Student: The site on this target, the regulatory protein RecX from Bacteroidota, features a phenylalanine on a helix lined with lysine and glutamate. Here are the sequences.

Target: MNKRYRTLTPEQAYVKIRHFCAFQERTHQEVKMKLHSYGIGWTEIGEIASKLIEEGFLNEERFAMAFVGGKFRIKQWGRKKIEQELKKKQVSGYNIRLALRDAIDLAEYEKTMLKIIEKKWFAIKPETDSMFVKKSKTQAYLYQRGFEQDLIVKLINKFLDELNSQSV

Starting nanobody: QVKLQQSGGGLVQPGGSLRLSCAASESISSAAIMGWYRQAPGNQRELVATIFFRGSTKYADSVKGRFTISRDNAKNTVYLQMNNLEPGDTAVYYCNLLRVDRNLREYDYWGQGTQVTVSS

Structure prediction before any mutation:
Amino acid sequence: MNKRYRTLTPEQAYVKIRHFCAFQERTHQEVKMKLHSYGIGWTEIGEIASKLIEEGFLNEERFAMAFVGGKFRIKQWGRKKIEQELKKKQVSGYNIRLALRDAIDLAEYEKTMLKIIEKKWFAIKPETDSMFVKKSKTQAYLYQRGFEQDLIVKLINKFLDELNSQSV
Amino acid sequence: QVKLQQSGGGLVQPGGSLRLSCAASESISSAAIMGWYRQAPGNQRELVATIFFRGSTKYADSVKGRFTISRDNAKNTVYLQMNNLEPGDTAVYYCNLLRVDRNLREYDYWGQGTQVTVSS
Repeated sequence: MNKRYRTLTPEQAYVKIRHFCAFQERTHQEVKMKLHSYGIGWTEIGEIASKLIEEGFLNEERFAMAFVGGKFRIKQWGRKKIEQELKKKQVSGYNIRLALRDAIDLAEYEKTMLKIIEKKWFAIKPETDSMFVKKSKTQAYLYQRGFEQDLIVKLINKFLDELNSQSV
Repeated sequence: QVKLQQSGGGLVQPGGSLRLSCAASESISSAAIMGWYRQAPGNQRELVATIFFRGSTKYADSVKGRFTISRDNAKNTVYLQMNNLEPGDTAVYYCNLLRVDRNLREYDYWGQGTQVTVSS
């Protein structure tokens, strides 16, 4: 059970929550739940959150931009998985769409997909797996990482066309 | 078929560097994969480094940060730059080239092997 008996004054809570936000970017939901854990009532939680936003300690657009860029560059997650994780964090649909548009360059997204496709394709053993099975396994692999199915199909076909044009 | 001629290897002290070369008898611009494997006595041949036709690379954990694979399509040559060599890098190194036909069937070609010995 979470402890709800640690009640801070609004002034004490405000000092602690500013430090909480300064340590790293936070979502609106994280801040509200942290304040609730301090014993602050929901009306005053809203007022404190608004003040944090006005002062720049809390910025969900900034959070979403950092999250999207980091998960794509470091984890190589596709946009659908990133979107799902942001929805779980209750980030607004507006901030999710803005971050997905602005924090990922589309050309880099497709280039990353082609690198993943190439590495996965050649990791599948050729003697026992048909062309159809290699294609299916490669599609499934990218799908699980959160890439869009229509783009996966397009880029696998592009990869195979390029590979075939190398043959002599 | 494609012939791979290796060069570069030899005896080096720990911490030293070597560059292995592998020249192909045909254009490597059509190769789907080029790579380096190594085999120490009593061990299985293991992958060291791979370069794919789109230019991405893959390295064994044991050589990551120390070895660099590259290719020069104009010279039909793939290279392995090996820095900060350790006794555990002692092995025969083989270059490998993989091509595909119009049916996307895969064909491997291997170089003759080059001895690398790291000893004080």

Tutor: That is the target's Phe122, and the nanobody's Ala32, Ile33, Phe52 and Glu106 start out against it. Numbering runs sequentially along each chain, without an antibody scheme. Every structure and effect here is predicted, and none is measured. Each mutant is compared with the incumbent, the best design so far.

Student: What happens with Asn103 to Gln, in the nanobody's CDR3?

Tutor: Computed binding goes up, making this the incumbent. Asn103 has no steady partner, while the longer Gln just reaches the target's Met131. The binder's Val100 gains contact with Ser167, though its Phe53 loses a backbone hydrogen bond to Glu118. The extra reach may help, but these contacts explain little.

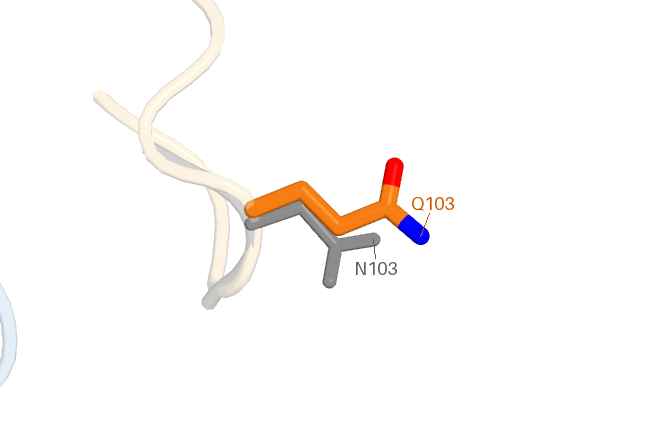
Asn103 to Gln, with no target residue near enough to draw; close-ups show old side chains gray, new ones orange and target residues blue. Dashes in these pictures mark polar contacts in a single prediction; the text follows the consensus of the predictions, so the two can differ.

Student: And Phe52 to Ile in CDR2, with Leu104 to Lys and Glu106 to Asp in CDR3?

Tutor: Computed binding goes down sharply, with no reliable pose, so the incumbent stays. Phe52 lies against the target's Glu118, Lys119 and Phe122, Leu104 against Met131, Leu163 and Asn164, and Glu106 forms a salt bridge with Lys134. Losing a ring, charging a greasy contact or shortening the acid could each hurt.

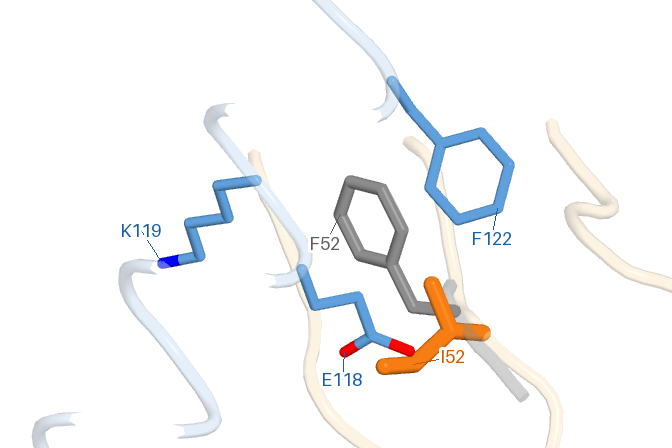
Phe52 to Ile, overlaid on the earlier pose beside target Glu118, Lys119 and Phe122.

Student: What about Ala32 to Pro in CDR1, with Phe52 to Tyr?

Tutor: Computed binding goes up, and both swaps carry forward. Pro32 keeps the target's Phe122 and adds Leu163, plausibly a good hydrophobic fit, while Tyr52 keeps the old ring's partners. The binder's Ser30 now meets Gln166. Its Phe53 regains the bond to Glu118 but leaves Phe159 and Leu163, and its Ser56 loses a hydrogen bond to Glu118 while gaining Lys119. Neither swap earns the credit alone.

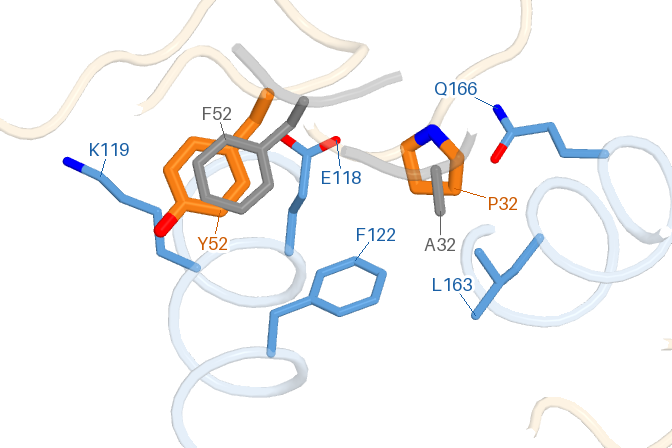
Ala32 to Pro and Phe52 to Tyr, with target Glu118, Lys119, Phe122, Leu163 and Gln166.

Student: Suppose we take Phe53 to Gly, Lys58 to Asp and Tyr107 to Ile.

Tutor: Computed binding goes up, and the incumbent now includes all three. In CDR2, Gly53 gives up packing on the target's Glu162 and Gln166 and only grazes Glu118. Lys58 has no steady partner, but Asp58 forms a salt bridge with Lys119. In CDR3, Ile107 newly brushes Val168. The binder's Arg54 gains Lys115, while its Tyr52 loses Phe122. An acid facing a lysine is an attractive explanation, though it is not isolated.

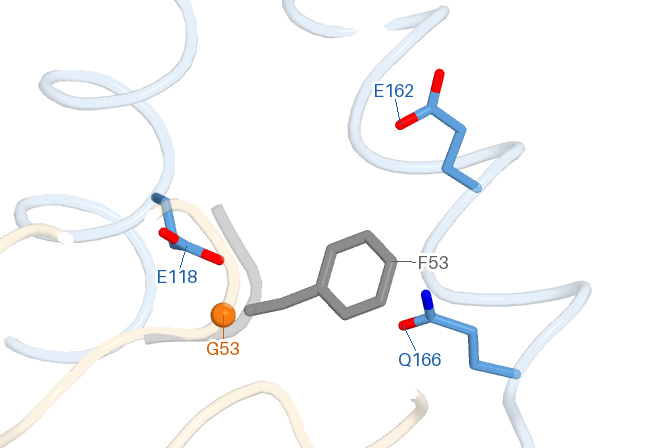
Phe53 to Gly, near target Glu118, Glu162 and Gln166.

Student: How do Gly53 to Ala, Arg54 to Gly and Ser56 to Thr fare?

Tutor: Computed binding goes down steeply, and no dependable pose emerges. Arg54 rests along the target's Leu114, Lys115 and Glu118, makes a backbone hydrogen bond to Glu118 and pairs with Glu162. Glycine offers neither the long chain nor the charge, so it is the likeliest culprit, though the other swaps add bulk near Glu118 and Lys119.

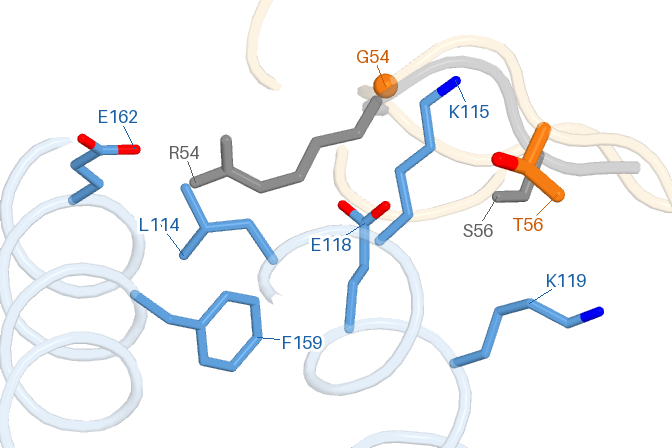
Arg54 to Gly and Ser56 to Thr, overlaid on the earlier pose near target Leu114, Lys115, Glu118, Lys119 and Glu162.

Student: And Asp58 to Tyr with Leu104 to Ile?

Tutor: Computed binding goes down a long way, again without a trustworthy pose. Tyrosine cannot replace the salt bridge to the target's Lys119. Isoleucine stays hydrophobic but branches nearer the backbone, which may fit Met131 and Leu163 less well.

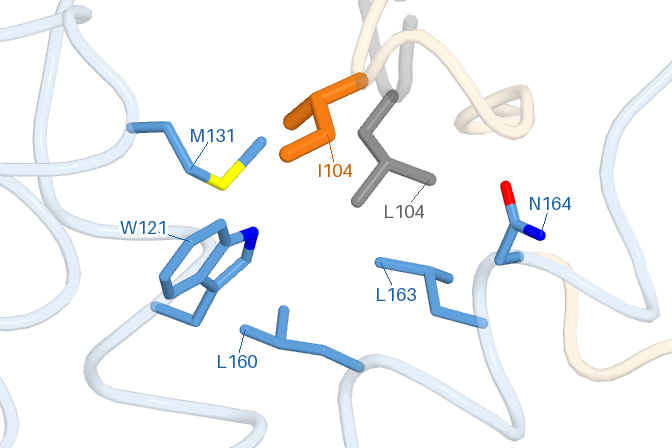
Leu104 to Ile, overlaid on the earlier pose near target Met131, Leu163 and Asn164.

Student: What does Ser30 to Thr do in CDR1?

Tutor: Computed binding holds about level, and Ser30 stays. Both residues rest on the target's Gln166, and the added methyl finds no new partner.

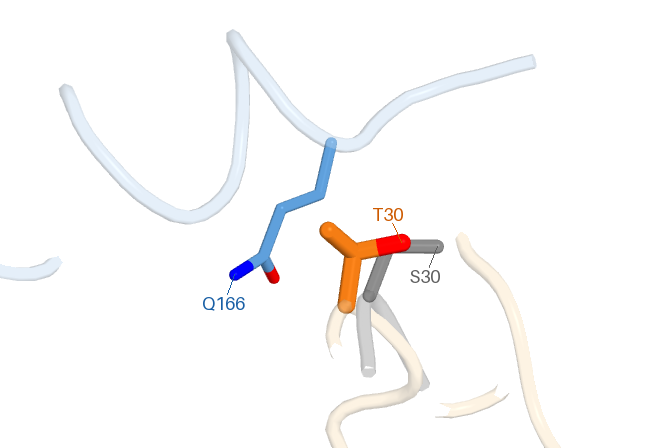
Ser30 to Thr, beside target Gln166.

Student: Then Tyr52 to His with Glu106 to Met?

Tutor: Computed binding goes down heavily, leaving the pose uncertain. Histidine offers a smaller ring to the target's Glu118 and Lys119. Methionine might still cover Phe122, as Glu106 does, but has no charge for Lys134. Either loss could matter.

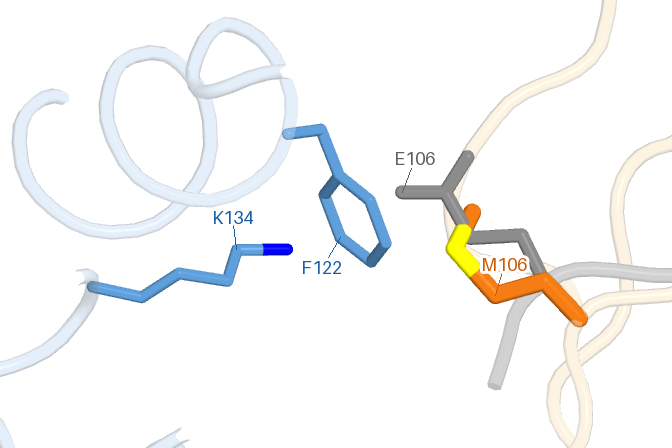
Glu106 to Met, overlaid on the earlier pose by target Phe122 and Lys134.

Student: How about Tyr52 to Trp with Arg54 to Ile?

Tutor: Computed binding goes down, and the nanobody docks differently. Trp52 lands on the target's Gln139, Tyr143, Gln149, Ile152 and Val153, while Ile54 has no steady partner. Losing the arginine, enlarging the ring or both may dislodge CDR2 from its original site.

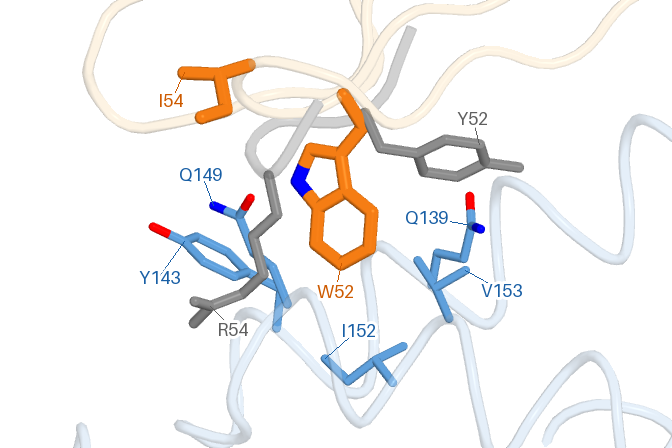
Tyr52 to Trp and Arg54 to Ile, with the old binder overlaid on the new pose near target Gln139, Tyr143, Gln149, Ile152 and Val153.

Student: And Ser30 to Asn?

Tutor: Computed binding is essentially unchanged, so the incumbent stands. Asn30 meets the target's Gln166 as serine and threonine do, suggesting that several small polar residues serve here.

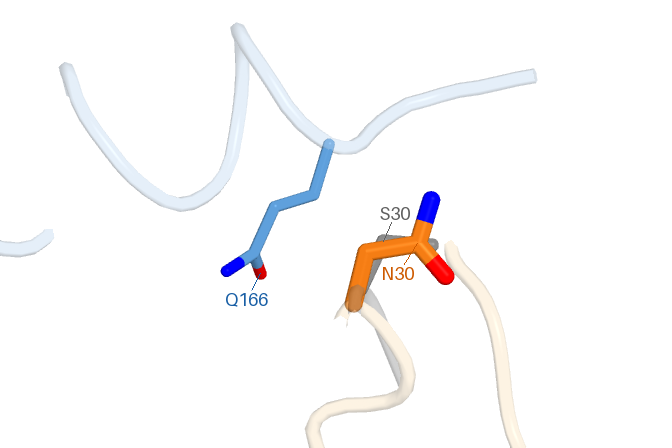
Ser30 to Asn, beside target Gln166.

Student: What comes of Tyr52 to Phe, Asp58 to Thr and Asp101 to Arg?

Tutor: Computed binding goes down. Phe52 keeps the target's Glu118 and Lys119, but neutral Thr58 only skims Lys119. In CDR3, Asp101 lightly touches Ser167 and Val168, and Arg101 retains only Ser167. The binder's Pro32 and Val100 also lose Leu163, and its Arg99 loses Val168. The missing salt bridge and looser packing may both contribute.

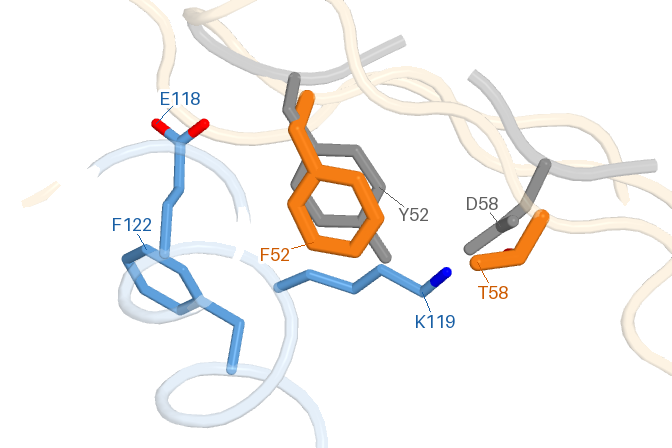
Tyr52 to Phe and Asp58 to Thr, with target Glu118, Lys119 and Phe122.

Student: What of Gly53 to Thr with Ser56 to Pro?

Tutor: With these, computed binding goes down. Thr53 grazes the target's Glu118 just as glycine does, and Pro56 rests on Lys115 instead of Lys119. The contacts say little, but both swaps restrict the backbone and might strain CDR2.

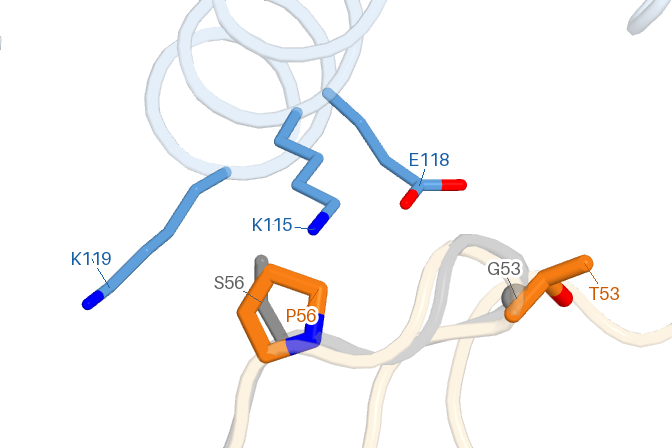
Gly53 to Thr and Ser56 to Pro, near target Lys115, Glu118 and Lys119.

Student: And Tyr52 to Phe, Ser56 to Ala and Asp58 to Tyr?

Tutor: Computed binding goes down by a wide margin, and the pose shifts. Phe52 keeps only the target's Glu118, Ala56 has no steady contact, and Tyr58 hardly reaches Lys119. All three thus loosen their hold on that lysine, which may explain the drop. The binder's Pro32 also comes off Phe122.

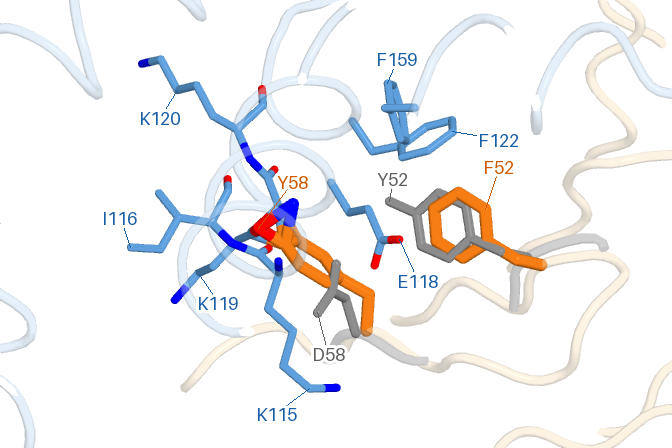
Tyr52 to Phe and Asp58 to Tyr, with the old binder overlaid on the new pose near target Glu118, Lys119 and Phe122.

Student: How does Gly53 to Thr fare with Arg102 to Ser?

Tutor: Computed binding goes down drastically, and no convincing pose remains. Arg102, in CDR3, only brushes the target's Asn164, Ser167 and Val168, so its contacts do not explain this. The other Thr53 mutant keeps its pose, hinting that Arg102 matters, but the comparison is not clean.

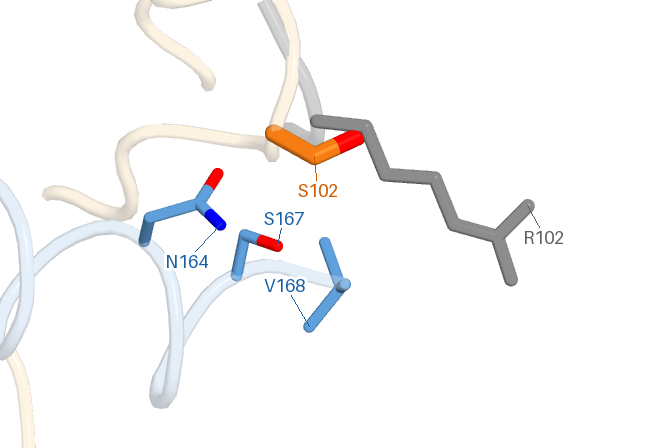
Arg102 to Ser, overlaid on the earlier pose near target Asn164, Ser167 and Val168.

Student: What about Ala31 to Ile and Ile33 to Lys in CDR1, with Asp108 to His in CDR3?

Tutor: Computed binding goes up, and all three are kept. Positions 31 and 108 have no steady target contact before or after. Lys33 lies on the target's Phe122 as Ile33 does, and lysine can offer an aromatic ring both a hydrocarbon chain and a positive charge. The binder's Tyr52 regains Phe122, while its Ser56 leaves Lys119. Which swap helps remains unresolved.

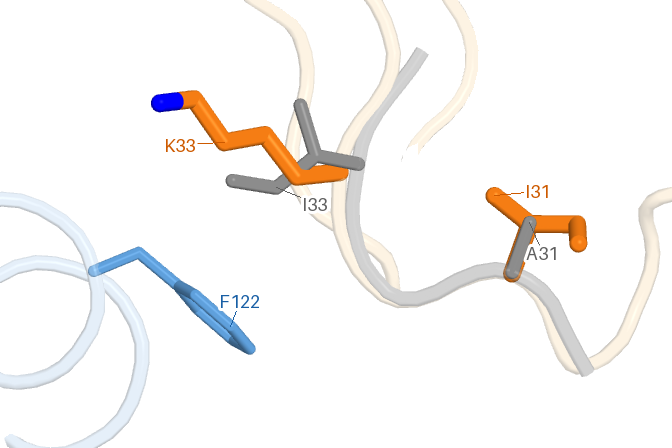
Ala31 to Ile and Ile33 to Lys, with target Phe122.

Student: Which design is best overall?

Tutor: That last mutant, whose computed binding is far above the start's, with a confidently predicted interface.

Final nanobody: QVKLQQSGGGLVQPGGSLRLSCAASESISSIPKMGWYRQAPGNQRELVATIYGRGSTDYADSVKGRFTISRDNAKNTVYLQMNNLEPGDTAVYYCNLLRVDRQLREIHYWGQGTQVTVSS

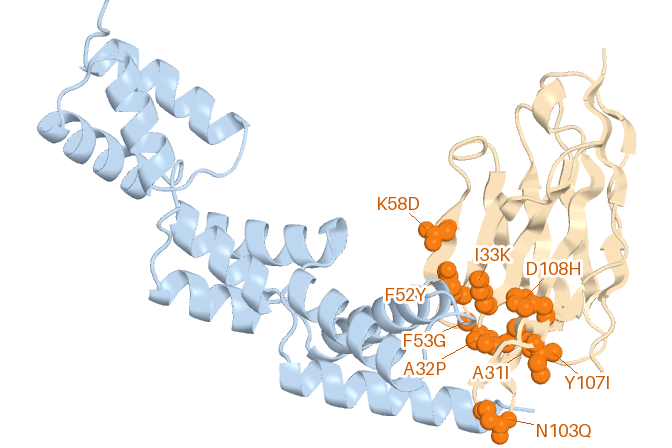
The final complex, with the target pale blue, the binder pale orange and side chains that differ from the start as orange spheres.

Student: So what does this target want from a binder?

Tutor: The predictions favor surrounding its Phe122, here with the binder's Pro32, Lys33, Tyr52 and Leu98. Along that helix, they favor tyrosine at binder position 52 across Glu118 and Lys119, arginine at 54 reaching Glu162, and an acid at 58 paired with Lys119. The target's Met131 and Leu163 suit hydrophobic partners, with Leu104 covering both and Val100 meeting Leu163 while hydrogen bonding backbone to backbone with Val168. The binder's Glu106 ends up on Pro126, so its earlier salt bridge may be dispensable, and position 30 accepts serine, threonine or asparagine.

The predictions disfavor mutants that remove the charge at 54 or 58, put isoleucine, histidine or tryptophan at 52, stiffen the loop at Gly53 and Ser56, or replace Arg102, Leu104 or Glu106. Those swaps all come in combinations, so each individual warning is an inference.